The starting design was a 75-residue minibinder that laid two helices against the phenol hydroxylase small component from Sulfolobaceae.

Target: MAEVIKSIMRKFPLGVAIVTTNWKGELVGMTVNTFNSLSLNPPLVSFFADRMKGNDIPYKESKYFVVNFTDNEELFNIFALKPVKERFREIKYKEGIGGCPILYDSYAYIEAKLYDTIDVGDHSIIVGEVIDGYQIRDNFTPLVYMNRKYYKLSSL

Starting binder: NVEIIEEYIEDLEDDLAEAQYNLAVALKDVKEKGYVPEYQVEYIARQKNYIKYLKKEIKEAKKRLEEEKARRARQ

Predicted structure:
């Protein structure tokens, strides 16, 4: 049944973001296609972290995280495909809330405080309370993830 | 569905290679330090269990693939 879910979901177009944190002095980040707004009052956002891979651990054990919005496909590939310890080696970033990296190439970012975590099956839902949000630039080309590729949008 | 099972196996094999590499990197760091950092104890355990799961799932998926190929050949 897992193979059928993966086959169907591969063709479902998804937004992408990069979630980053400072885990006990280690910079951690990963590309997610599960980021979403959860609540407006209180202001909450969420994403899913794979518990089998241990991707949940840094976010559960850190007070804050940053959600980075970028239109740079290379950054998405770095934070999805490179080994975790090597992802920040050649990446420009600045320090955000709690020492969480804000990626230089972001067109917007959200600074969040860990609000709750919920374990469901082989994943955790990581919930953050929005502390602050910034729109850095208005000129960007949003990307959609589908079929293991990134696509630009075209209006109807 | 032969093609769906083939694609699933390919994904699992990519995941296995990644997990084996991540574990190797973590273990090299431990060897260089001479101890297991507290923040890596659970991560290393998760990687070891994940690798075990992936190897089992690949084996089972390959069995399903062969059964499906045999079934398709009879049609």
């Amino acid at each position: 049944m897992a193979e059928v879910i993966k086959s169907i979901m591969r063709k479902f177009p998804l937004g992408v973001a990069i979630v980053t944190t400072n885990w006990k002095g280690e910079l951690v980040g990963m590309t997610v296609n599960t980021f979403n707004s959860l609540s407006l009052n209180p202001p909450l956002v969420s994403f899913f972290a794979d518990r089998m891979k241990g991707n949940d651990i840094p976010y559960k054990e850190s007070k804050y995280f940053v959600v980075n919005f970028t239109d740079n496909e290379e950054l998405f590939n770095i934070f999805a495909l490179k080994p975790v310890k090597e992802r920040f080696r050649e990446i420009k970033y600045k320090e955000g809330i709690g020492g969480c990296p804000i990626l230089y190439d972001s067109y917007a970012y959200i600074e969040a405080k860990l609000y709750d975590t919920i374990d469901v099956g082989d994943h955790s839902i990581i919930v953050g309370e929005v502390i602050d949000g910034y729109q850095i630039r208005d000129n960007f080309t949003p990307l959609v993830y589908m079929n293991r590729k990134y696509y630009k949008l075209s209006s109807l | 569905n032969v093609e769906i099972i083939e694609e699933y196996i390919e994904d699992l094999e990519d995941d296995l290679a990644e997990a084996q590499y991540n574990l190797a990197v973590a273990l090299k760091d431990v060897k260089e330090k001479g101890y297991v950092p507290e923040y890596q104890v659970e991560y290393i355990a998760r990687q070891k269990n994940y690798i075990k799961y992936l190897k089992k799932e690949i084996k089972e998926a390959k069995k399903r693939l062969e059964e499906e190929k045999a079934r398709r050949a009879r049609q």

All structures and binding outcomes here are predictions, untested by experiment.

On the binder's first helix, I4 and Y8 rested against the target's N-terminal helix, E7 and D11 paired with target R10, and D11 also reached target R148. Further along, binder Y21, V25 and D29 met the target's P83 to E86 stretch. The second helix covered target R51 to I57 with E42, R46, Q47, Y50 and Y53, flanked by Y39 on target W23 and R64 on target E3. Each round altered the incumbent, the best binder up to that point.

Round 1 tried Y50->D, which the model said likely diminished binding. The tyrosine had lain against target M52 and K53, and the aspartate kept only M52. Binder D15 and E18 gained salt bridges to K53, but these apparently could not replace the ring's broad surface.

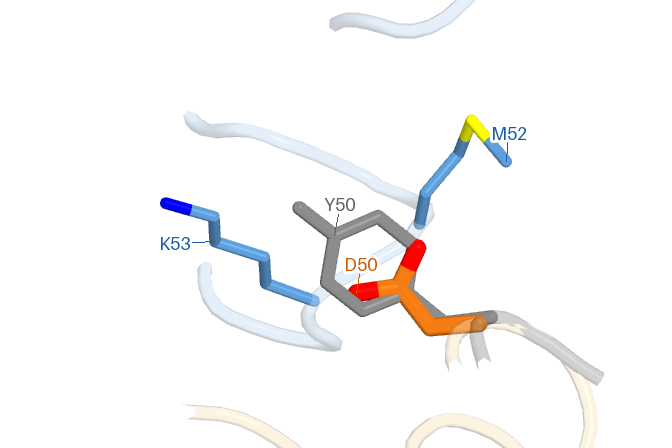
Y50->D beside target M52 and K53, with the old side chain gray, the new one orange and target residues blue. Throughout, dashed lines are the polar contacts of just the one model drawn; the text goes by what most predictions agree on, which may be fewer bonds.

Carrying E18->I in round 2, the binder was predicted to bind like the incumbent. The glutamate had grazed target K53 and A80, and the isoleucine only brushed L81. Binder N22 picked up target P83, but the substitution was not kept.

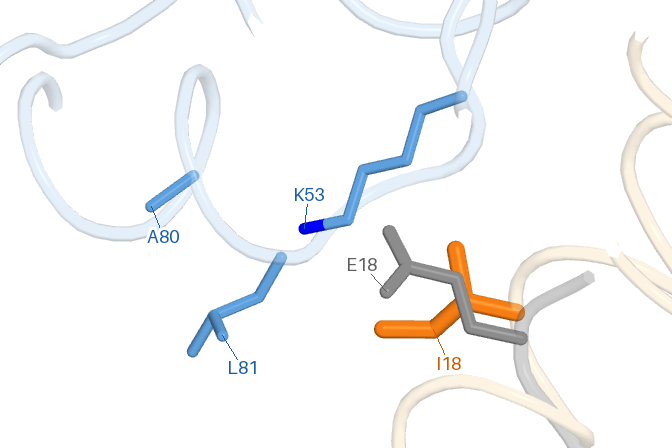
E18->I with target K53, A80 and L81.

In round 3, Y21->E behaved in the model as an improved binder and became the incumbent. The glutamate kept the contact with target P83 but lost the hydrogen bond to E86. Meanwhile binder N22 gained a hydrogen bond to the target's V84 backbone, and V25 settled against P83 and E86. Removing the bulky ring may have let the helix sit closer.

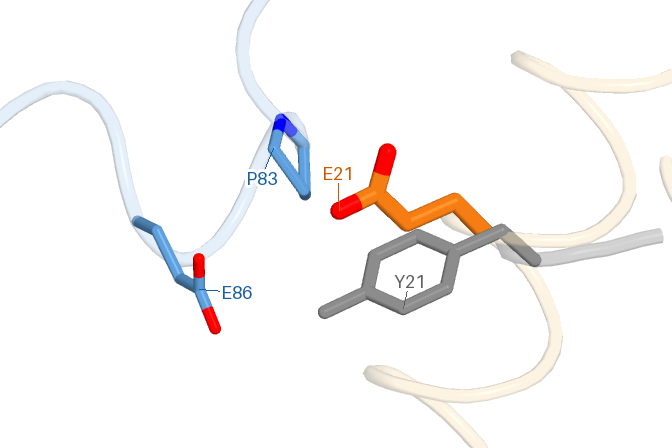
Y21->E with target P83 and E86.

Round 4 combined Y8->E/R46->K, and predicted binding fell sharply. Binder Y8 had covered target A2, E3 and K6, whereas glutamate met only the like-charged E3. Lysine retained the arginine's bonds to target D56 and the R51 backbone, and its contact with I57, but lost G54. Binder I4 and Q40 also lost their contacts. Either substitution could have been responsible.

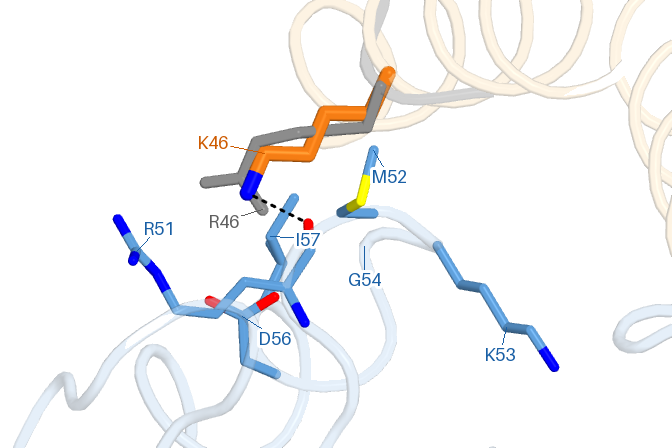
R46->K with target R51 to G54, D56 and I57.

With E10->S in round 5, the binder was expected to match the incumbent. Serine gave up a salt bridge to target R148, which was perhaps dispensable because binder D11 also paired with that arginine. The incumbent stayed.

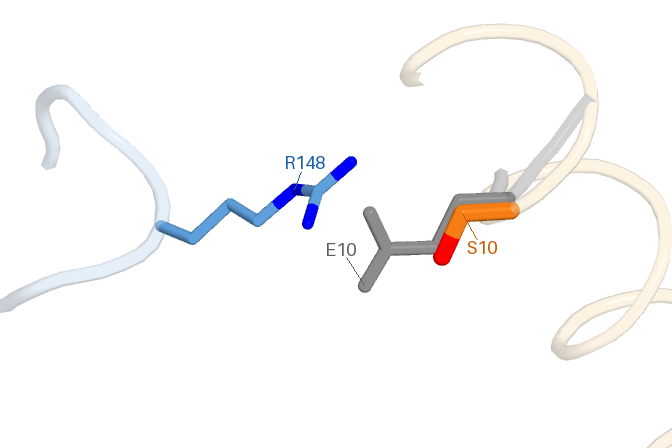
E10->S with target R148.

Round 6's variant, D11->N/R46->L, came out as a severely compromised binder in the model, which could not place it reliably. The pair removed the charges that had bridged to target R10 and R148 at one site and D56 at the other. That is a plausible cause, though the two losses could not be separated.

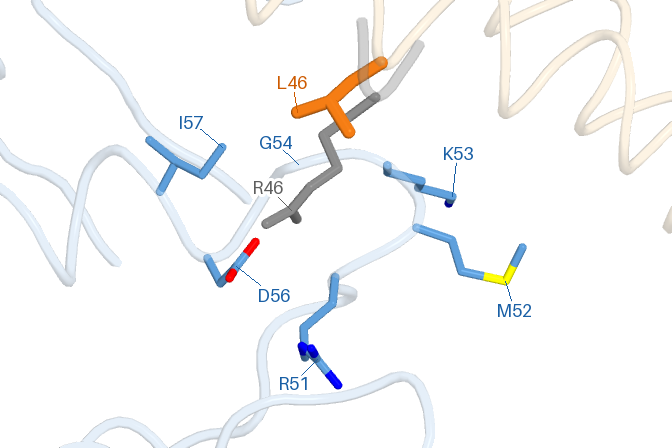
R46->L with target R51 to G54, D56 and I57.

In round 7, N22->I/Q47->W likely weakened binding greatly, and again no trustworthy pose emerged. The two amides had hydrogen-bonded to the target backbone, at V84 and K53 respectively. Bulky hydrophobic replacements probably could not reproduce those bonds and may have crowded the interface.

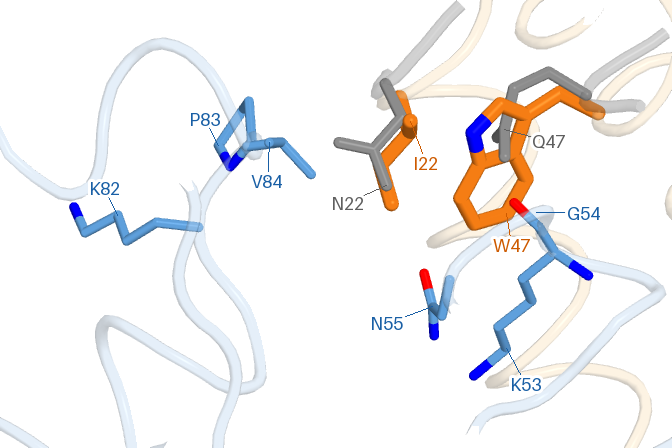
N22->I/Q47->W with target K53 to N55 and K82 to V84.

Carrying Y8->E/D11->G in round 8, the binder was predicted to bind worse than the incumbent. E8 again sat by target E3, and glycine abandoned the salt bridges to R10 and R148. Binder I4 lost target E3 and S7, as in round 4, and Y43 lost I57. The grip on the target's N-terminal helix seemed to loosen, with neither substitution isolated as the cause.

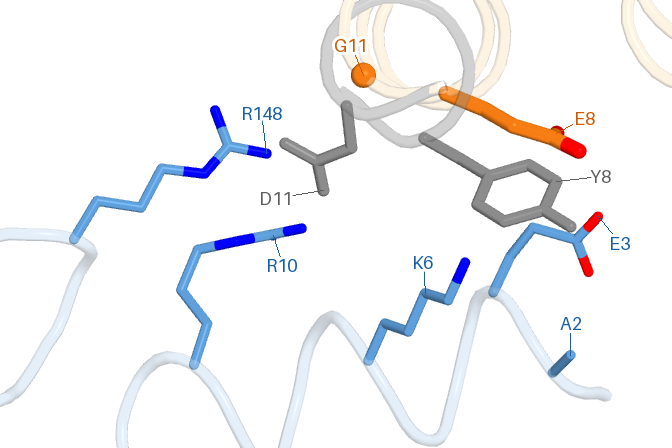
Y8->E/D11->G with target A2, E3, K6, R10 and R148.

In round 9, L23->F behaved computationally as an improved binder and was carried forward. Neither side chain made a lasting contact with the target, so the contacts did not explain the gain. An effect on the binder's own packing is only a guess.

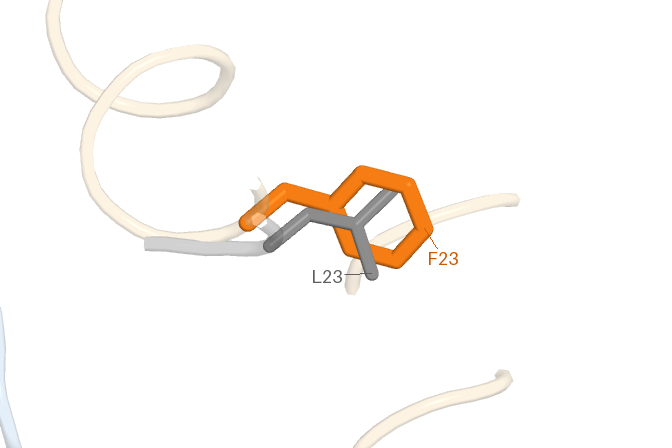
L23->F, with no target residue close enough to be drawn.

Round 10 brought D29->E/R64->H, which likely had no effect on binding and was set aside. The longer acid preserved the salt bridge to target K85, which binder A26 now also touched. Histidine lost the arginine's bridge to target E3, suggesting that this pairing was expendable, unless the other substitution offset it.

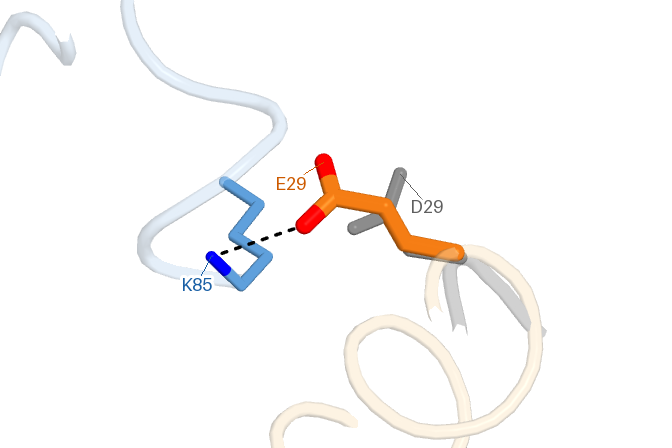
D29->E with target K85.

With Q40->E in round 11, modelled binding was about that of the incumbent, which stayed. The glutamine had hydrogen-bonded to target E26. Glutamate put a like charge beside that residue but gained a salt bridge to target K85, and the two effects may have cancelled.

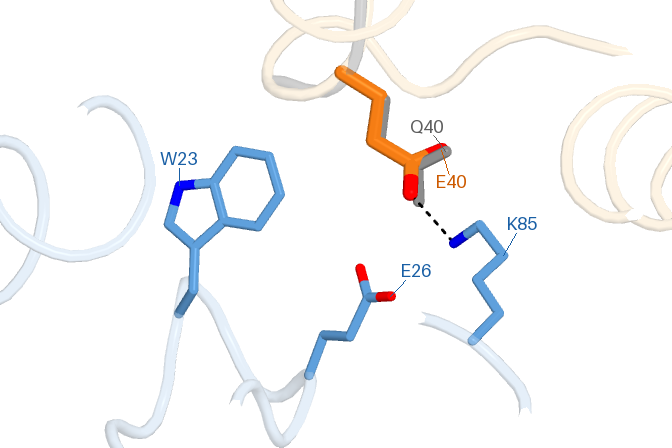
Q40->E with target W23, E26 and K85.

Round 12's variant, I4->K/R46->V, was predicted to be a compromised binder. Lysine only skimmed target E3 and S7, where isoleucine had nestled. Valine, short and uncharged, lost the bonds to target D56 and the R51 backbone, and binder E42 ended up near the like-charged target E61. Both sites thinned, so either could account for the decline.

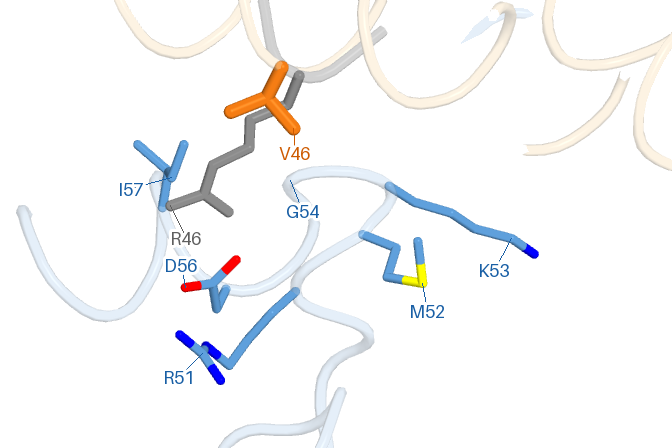
R46->V with target R51 to G54, D56 and I57.

From what the model said, Y50->F in round 13 likely left binding unchanged, and it was not adopted. Phenylalanine lay against target M52 and K53 just as tyrosine had. Taken with round 1, this suggested that the ring mattered and the hydroxyl did not.

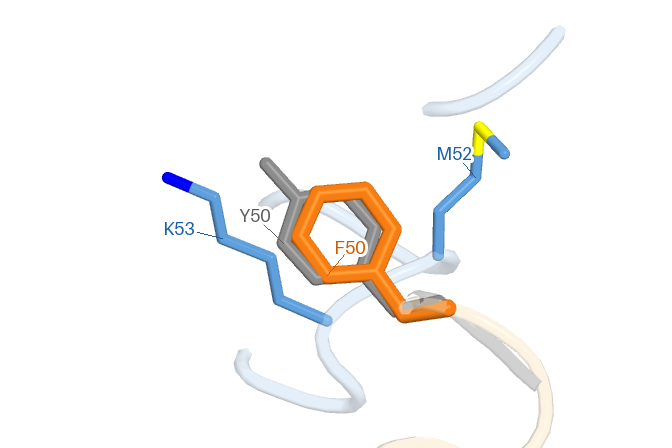
Y50->F with target M52 and K53.

Carrying E18->I/A26->L in round 14, the binder was predicted to bind better, and it became the incumbent. Glancing contacts turned into real packing, I18 against target L81 and L26 against K85, presumably along the lysine's aliphatic stem. Binder E7 lost its bridge to target R10. E18->I alone had been neutral, but on an earlier background, so neither substitution could take sole credit.

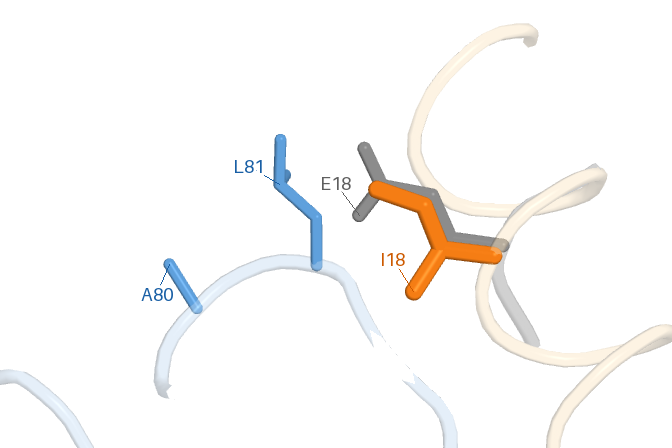
E18->I with target A80 and L81.

In round 15, R46->Y/Y50->H behaved as a badly compromised binder in the model. Y46 lay over target R51, M52, G54 and I57 without the arginine's hydrogen bond or salt bridge, while H50 kept M52 and K53. Binder E42 again neared target E61, and I18 lost L81. The missing polar bonds were the more obvious suspect, though histidine may have contributed.

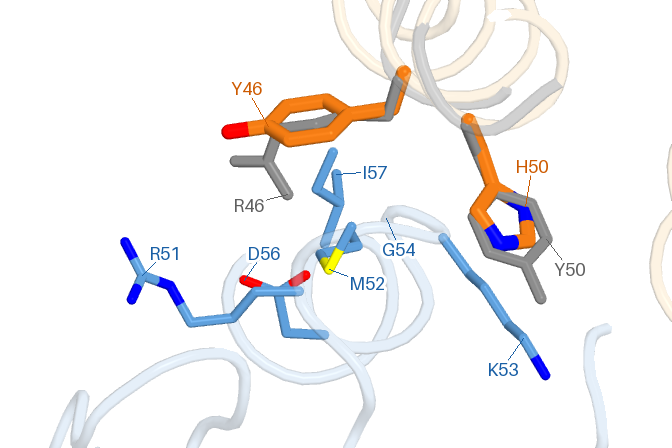
R46->Y/Y50->H with target R51 to G54, D56 and I57.

Round 16 tried D15->N, which likely had no effect on binding and was not kept. A salt bridge to target K6 faded to a slight touch, implying that this ion pair added little.

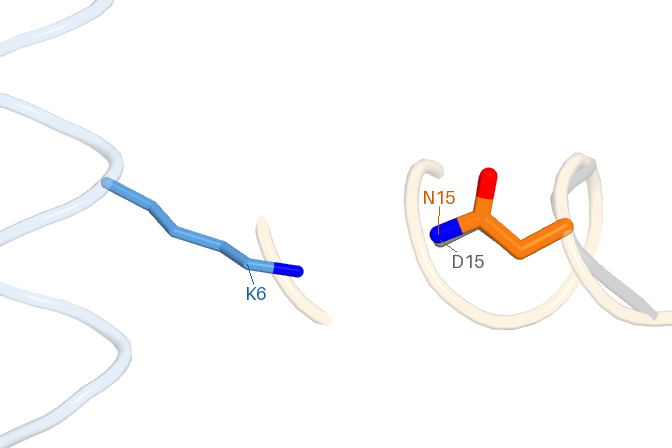
D15->N with target K6.

With Y8->K/N22->F in round 17, the binder was expected to bind far worse than the incumbent, and its pose changed. K8 held none of the tyrosine's contacts. F22 lost target P83 and the hydrogen bond to the V84 backbone, lying instead among W23, V28, G54, P58 and V84. Those hydrophobic contacts belonged to a different arrangement and evidently did not make up for what was lost.

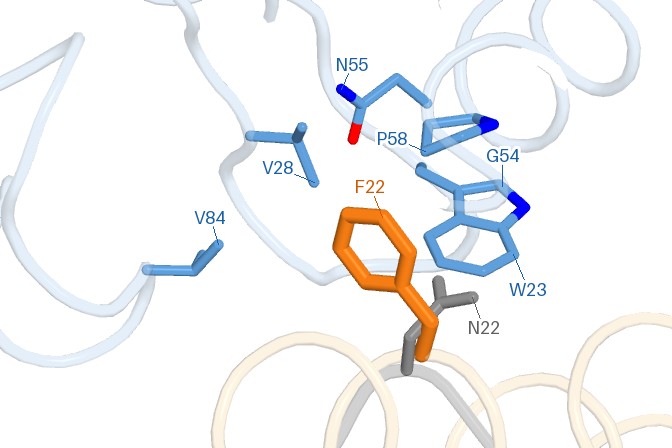
N22->F with target W23, V28, G54, N55, P58 and V84, the old binder laid onto the new pose.

In round 18, L26->R was modelled as equivalent to the incumbent, which stayed. Arginine still lay along target K85 and gained a salt bridge to target E26. Its like charge beside K85, and binder I18's loss of target L81, may have balanced that gain.

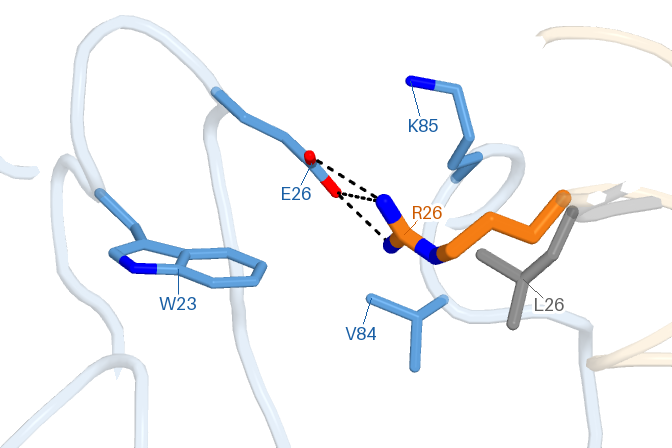
L26->R with target W23, E26, V84 and K85.

The best design overall was the one from round 14, carrying E18->I/Y21->E/L23->F/A26->L. It had a confidently modelled interface and was predicted to bind far better than the start.

Final binder: NVEIIEEYIEDLEDDLAIAQENFAVLLKDVKEKGYVPEYQVEYIARQKNYIKYLKKEIKEAKKRLEEEKARRARQ

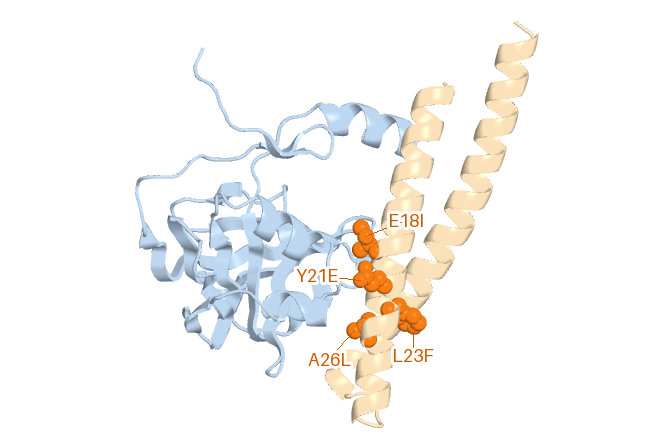
The whole final complex, with the target pale blue, the binder pale orange and side chains that differ from the start as orange spheres.

For this target, the predictions favored a binder holding three patches. At the target's N-terminal helix, they favored hydrophobic I4, aromatic Y8 and acidic D11, the last reaching target R10 and R148. Over target R51 to I57, they favored binder R46 and Q47 for their polar bonds and a tyrosine or phenylalanine ring at position 50. Along target L81 to E86, they favored isoleucine at binder position 18, glutamate over tyrosine at 21, asparagine at 22, leucine or arginine at 26 and an acid at 29. Phenylalanine at 23 also helped, for reasons unseen.

The predictions disfavored aspartate at binder position 50, charge at 4 or 8, loss of the acid at 11, hydrophobic bulk at 22 or 47, and every replacement tried for R46, even lysine. Apart from the aspartate, those warnings came from paired substitutions and remain inferences. The salt bridges from binder E10, D15 and probably R64 seemed optional.